Side-chain replacements in a minibinder against OrgC

The target is OrgC of the SPI-1 type III secretion system, from Enterobacteriaceae.

Target sequence: MDSAPLSNGGDVDLYDAFYQRLLALPESASSETLKDSIYQEMNAFKDPKSGDSAFVSFEQQTAMLQNMLAKVEPGTHLYEALNGVLVGTMNAQSQMTSWMQEIILSGGENKEAIDW

Starting binder sequence: SYYQKLRFGNEVGKILLDILVKAPDRYFDELLRRLREVIKDSGAKLEVRERTPDRLIVRLIFDFRTIPSSTMKRTMKKAVLSTKEFLEEIKARN

The predicted pose of the binder on its target:
Amino acid sequence: MDSAPLSNGGDVDLYDAFYQRLLALPESASSETLKDSIYQEMNAFKDPKSGDSAFVSFEQQTAMLQNMLAKVEPGTHLYEALNGVLVGTMNAQSQMTSWMQEIILSGGENKEAIDW
Amino acid sequence: SYYQKLRFGNEVGKILLDILVKAPDRYFDELLRRLREVIKDSGAKLEVRERTPDRLIVRLIFDFRTIPSSTMKRTMKKAVLSTKEFLEEIKARN
Repeated sequence: MDSAPLSNGGDVDLYDAFYQRLLALPESASSETLKDSIYQEMNAFKDPKSGDSAFVSFEQQTAMLQNMLAKVEPGTHLYEALNGVLVGTMNAQSQMTSWMQEIILSGGENKEAIDW
Repeated sequence: SYYQKLRFGNEVGKILLDILVKAPDRYFDELLRRLREVIKDSGAKLEVRERTPDRLIVRLIFDFRTIPSSTMKRTMKKAVLSTKEFLEEIKARN
């Protein structure tokens, strides 16, 4: 049944739109294959209304993945893949945060290490 | 004067390091050569985001799905240090 959403209710349409893309993935795919597919889908996903990329920041990516995990049945390959992507993304964010000061200092004096 | 500034960012599956360099354009080919050498065995990619007569923005792109954490960290540090050393060299020529 392909009914349109009733209304534009903030973030509901965006998350539901992405969820529908995940449901189109092969049910028989391994969790490893599904992880690659999820990264690809997230990278390609545009807000249906604006056409802009929907998941740019770590925060936007993790919020989407947590929303999907609440919708998908635990114990499925898709659930395992979503969790793997979430953990990988959170680990990357944590690592980058812990490195920033050290990498900035490698450039010399602190004045070289400012967001612009 | 000549300087660098850094910006950290991300895309899905990737960590980004942007290096803004303020210097005359005539120095950018050599800087780019050095940066490409720094990253050549790391798995990282380099994009030139902007190049003007007095400014270069280089983006280093790290696929954290395939590049080990220690390699990403080491490569970022080397790139930033190499840029700093290059800028010190060209300042000393004047």

All structures and binding effects here are computed, so treat them as plausible predictions and not as measurements.

1. L6I replaces a first-strand binder leucine that touches target Ile104 and forms a backbone hydrogen bond with target Trp116. Predicted binding comes out stronger than for the starting design, so this variant becomes the parent sequence. The isoleucine still meets Ile104, but the hydrogen bond goes, as does binder Phe8's contact with Ile104. The contacts don't explain the gain, though beta-branched residues generally suit strands.

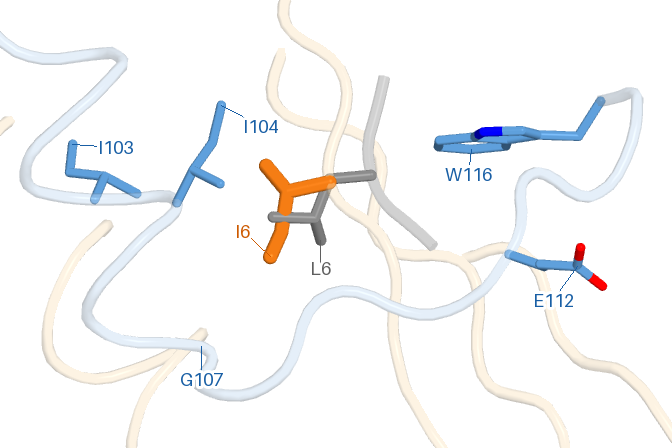
L6I, with the old side chain gray, the new one orange, and target residues including Ile104 and Trp116 blue. The close-ups each come from a single predicted structure, whose polar contacts are dashed; the discussion ignores those that don't recur across predictions.

2. V12F changes a binder loop valine nestled among target Met42, Asn43, Phe55 and Gln61. The variant's modelled engagement with the target fades sharply. Phenylalanine reaches target Tyr39 but keeps only Asn43 of the old partners, and new polar contacts elsewhere don't compensate. The ring is probably too large to sit where the valine does.

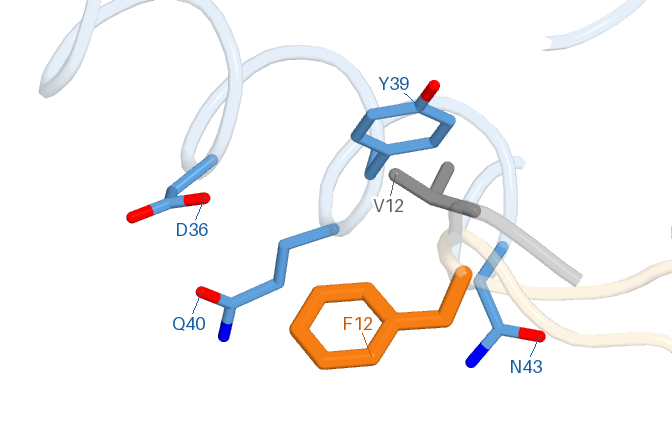
V12F near target Tyr39 and Asn43, with the old binder laid onto the new pose.

3. F64M replaces a binder loop phenylalanine resting against target Thr89 and Ala92. If tested, it is expected to come out far behind the parent sequence. Methionine retains only Ala92, which binder Ile15 no longer reaches. A flat, rigid ring may cover this part of the target helix better than a flexible chain.

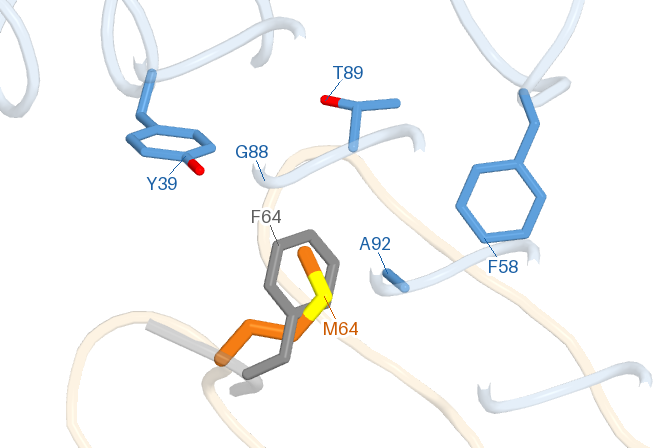
F64M beside target Phe58, Thr89 and Ala92.

4. L20V shortens a leucine in the binder's second strand that contacts target Trp116. The binder is predicted to hold the target less firmly. Valine makes no consistent target contact, and binder Arg7 and Asp18 also lose Trp116. Leucine's reach seems to help keep the tryptophan seated among its other partners.

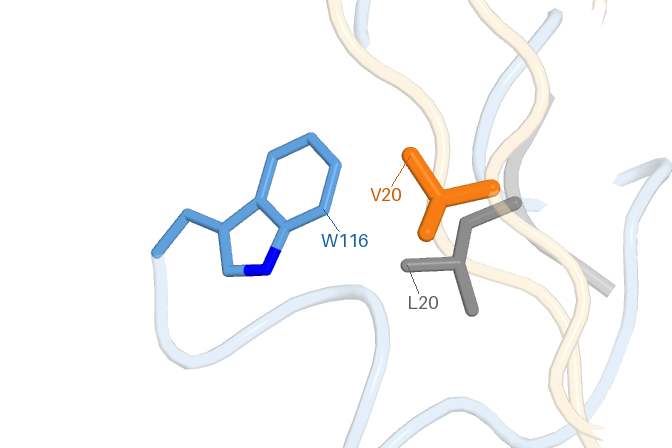
L20V with target Trp116.

5. K84M removes the charge from a lysine in the binder's second helix, lying against target Gly107 and Gly108. Predicted affinity goes down. Methionine only grazes Gly107, while binder Ile6, Met76 and Val80 lose target Ile104, Ile103 and Ser106, respectively. This suggests a looser fit along that end of the target helix.

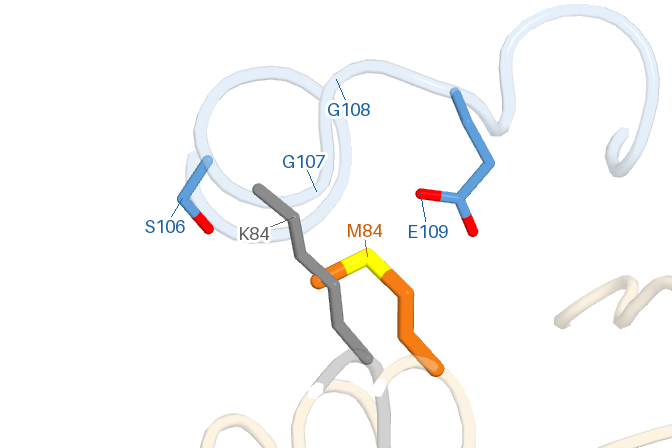
K84M alongside target Ser106, Gly107, Gly108 and Glu109.

6. K73H replaces another lysine in that binder helix, which leans on target Trp99 and forms a salt bridge with target Glu102. Computed binding comes out stronger than for the parent sequence, and the replacement is carried forward. Histidine keeps the Trp99 contact and hydrogen-bonds to Glu102, so a polar ring may suit both partners at once. Farther away, binder Tyr3 and Gln4 pick up target Asn110 and Gly107.

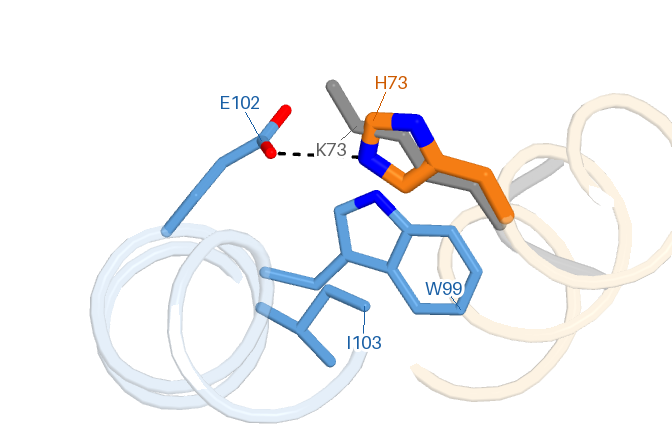
K73H with target Trp99, Glu102 and Ile103.

7. R7K exchanges a first-strand binder arginine that lies along target Trp116 and hydrogen-bonds to its backbone. Predicted engagement remains about steady, and the parent sequence keeps arginine. Lysine reproduces both interactions, so a long chain ending in a positively charged donor appears sufficient.

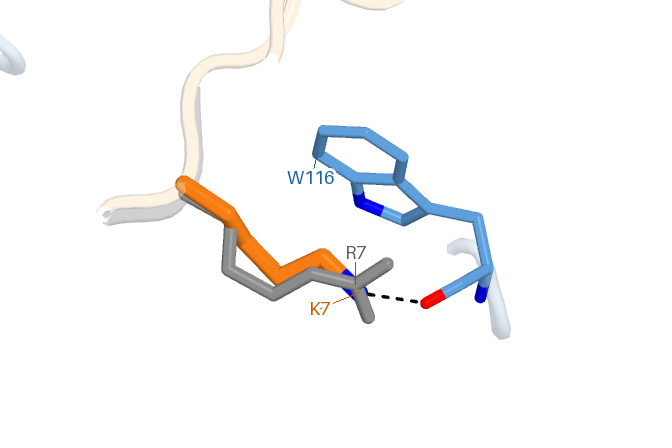
R7K next to target Trp116.

8. H73V replaces the binder histidine that touches target Trp99 and hydrogen-bonds to target Glu102. In a test, it would be expected to finish far behind the parent sequence. Valine still meets Trp99 but cannot bond to Glu102, and binder Tyr3 and Lys5 lose contacts too. Lysine and histidine both offer the glutamate a polar partner, which is probably what valine lacks.

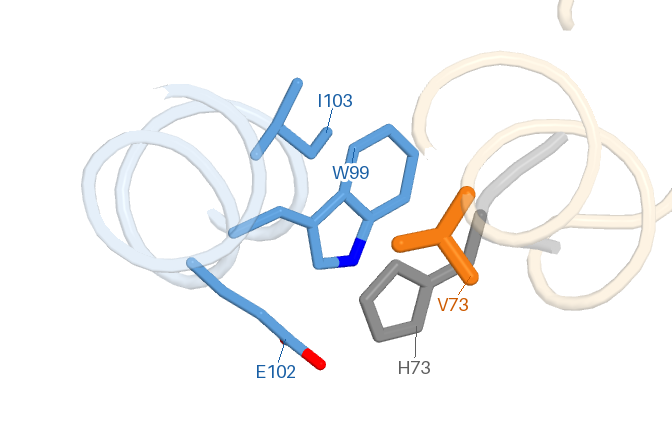
H73V among target Trp99, Glu102 and Ile103.

9. E11D shortens a first-strand binder glutamate that only brushes target Val56 and Gln61. The modelled binder holds the target about as firmly, and the replacement is not kept. Aspartate makes a backbone hydrogen bond to Gln61, while binder Asn10 shifts its hydrogen bond from the backbone of target Val56 to that of Phe58. The length of this acidic side chain seems to matter little.

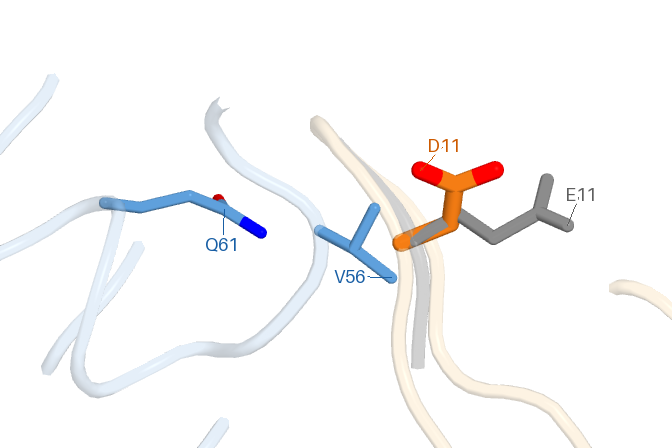
E11D near target Val56 and Gln61.

10. V12T swaps a methyl for a hydroxyl on the binder loop valine, which now contacts target Tyr39, Met42, Asn43 and Gln61. Predicted affinity goes down steeply. Threonine adds a hydrogen bond to the Tyr39 backbone but loses Gln61. That bond may not repay the cost of burying a hydroxyl. Taken with V12F, this suggests the site needs a side chain that is both small and nonpolar.

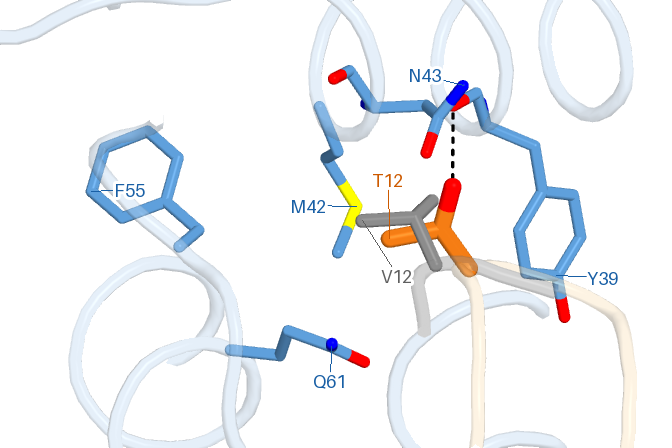
V12T with target Tyr39, Met42, Asn43 and Gln61.

11. I15F enlarges a second-strand binder isoleucine set against target Ala92 and Met96. Predicted binding comes out much weaker than for the parent sequence. Phenylalanine keeps both partners and adds target Trp99, but binder Phe64 loses target Phe58 and Thr89, and binder Ile6 loses target Ile104. The extra bulk probably disturbs the surrounding fit.

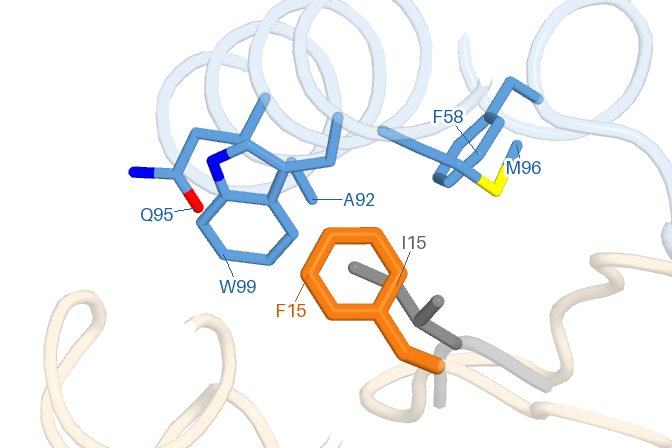
I15F beside target Ala92, Met96 and Trp99.

12. N10S+P24R changes two binder residues: Asn10, which hydrogen-bonds to the backbone of target Val56 and touches Ser57 and Phe58 beside it, and Pro24, a loop residue with no lasting target contact. Modelled engagement intensifies, and both replacements join the parent sequence. Serine bonds to the backbones of Val56 and Phe58, binder Glu11 gains a backbone hydrogen bond to target Gln61, and binder Ile15 reaches Phe58. Arg24 finds no regular partner on the target. The shorter serine may let the target loop settle closer, but neither replacement is tried alone, so the credit cannot be assigned.

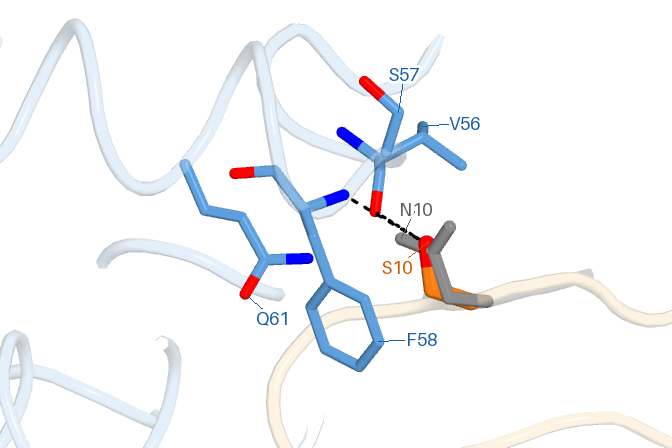
N10S with target Val56, Ser57, Phe58 and Gln61.

13. F8W+R65I alters the binder's first-strand Phe8, which contacts target Met96, Met100 and Ile103, and its loop Arg65, which rests on target Tyr39. If tested, the pair is expected to trail the parent sequence by a wide margin. Tryptophan keeps the methionines but loses Ile103, while isoleucine retains Tyr39. Binder Gln4 and Arg7 also lose hydrogen bonds to the target backbone. The larger ring may displace the strand, although removing the arginine could matter too.

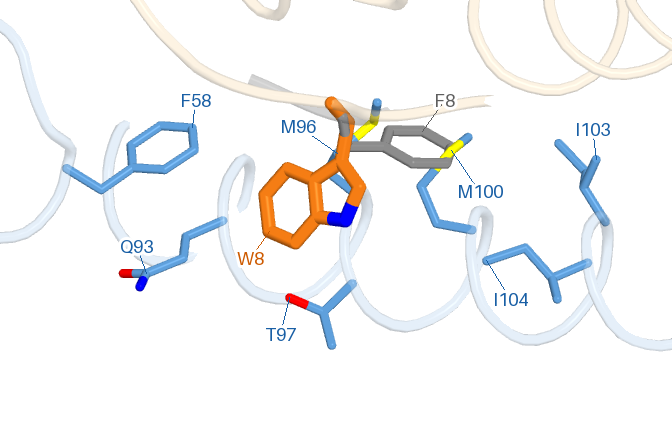
F8W among target residues including Met96, Met100 and Ile103.

14. I15N puts an amide in place of the binder isoleucine that now touches target Phe58, Ala92 and Met96. The binder is predicted to hold the target far less firmly. Asparagine keeps only Met96 and probably suits this hydrophobic patch poorly. Since phenylalanine also fares badly, both shape and nonpolar character appear to count.

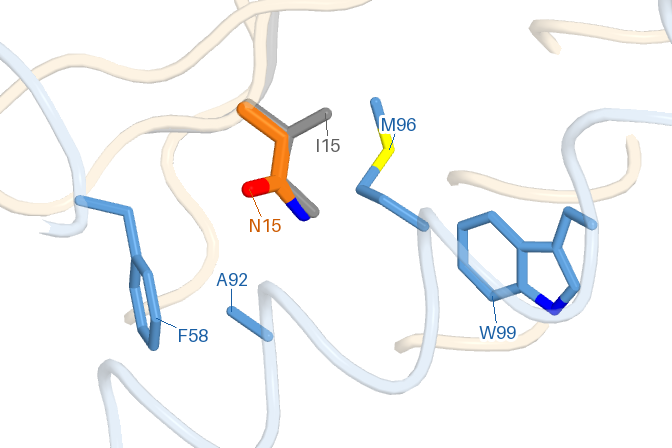
I15N near target Phe58, Ala92 and Met96.

15. S10K+M76S replaces binder Ser10, hydrogen-bonded to the backbones of target Val56 and Phe58, and the binder's helical Met76, which lies against target Trp99 and Ile103. Predicted affinity drops a long way. Lysine touches target Phe58 and Met96 but lacks the hydrogen bonds, and the new serine only skims Trp99 and Ile103. Either the lost bonds or the lost hydrophobic cover could be responsible, or both.

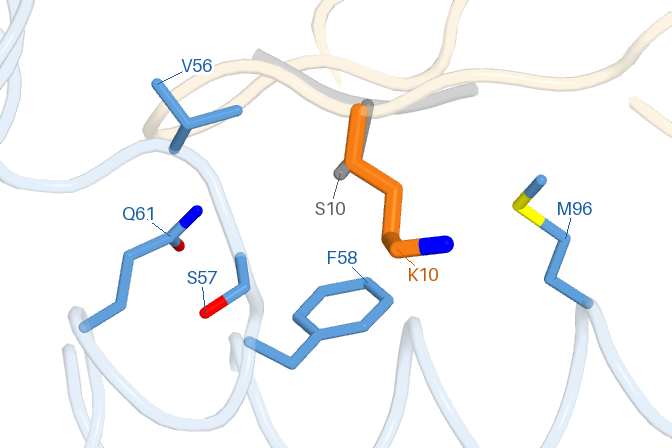
S10K with target Val56, Phe58 and Met96.

16. L20I moves the branch point of the binder leucine that contacts target Trp116. Computed binding comes out weaker than for the parent sequence. Like valine, isoleucine makes no stable target contact, and here binder Tyr3 and Lys5 lose hydrogen bonds to target Glu112. Because isoleucine and leucine are the same size, shape is the likely issue.

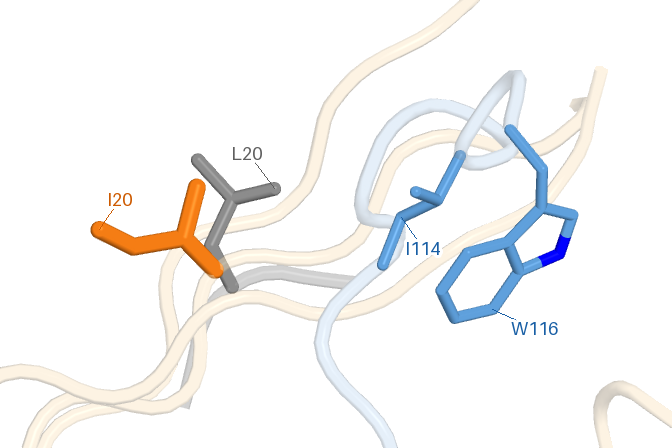
L20I beside target Ile114 and Trp116.

The best design overall carries L6I+N10S+P24R+K73H and is predicted to bind far better than the starting design, with a confidently modelled interface.

Final binder sequence: SYYQKIRFGSEVGKILLDILVKARDRYFDELLRRLREVIKDSGAKLEVRERTPDRLIVRLIFDFRTIPSSTMHRTMKKAVLSTKEFLEEIKARN

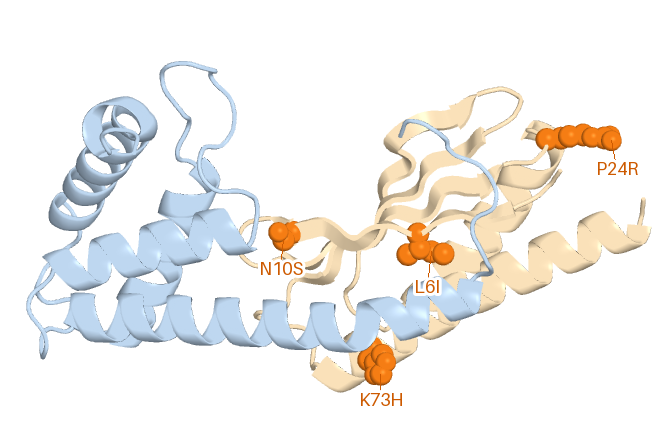
The whole final complex, with the target pale blue, the binder pale orange and side chains that differ from the start as orange spheres.

Against OrgC, the predictions favor closely fitted hydrophobic side chains. Binder position 12 wants a small nonpolar residue, valine, against target Tyr39, Met42, Asn43 and Gln61. Binder Ile15 and Phe64 supply a branched chain and a ring for the patch formed by target Phe58, Thr89, Ala92 and Met96, and binder Leu20 has the shape to reach target Trp116. Isoleucine is preferred to leucine at binder position 6, against target Ile104. Binder Phe8 and Met76 cover the target helix from Met96 to Ile103 and look worth keeping, though each is changed only as part of a pair.

Among polar residues, the predictions favor histidine at binder position 73, where it meets target Trp99 and hydrogen-bonds to Glu102, and lysine over methionine at binder position 84. A small hydrogen-bonding residue at binder position 10 appears to suit the target backbone at Val56 and Phe58, with the caveat that serine arrives together with P24R. Conservative replacements at binder positions 7 and 11 make little predicted difference. The changes to avoid in the binder are aromatic bulk or polarity at 12 and 15, beta-branching at 20, loss of the ring at 64 and loss of the polar group at 73.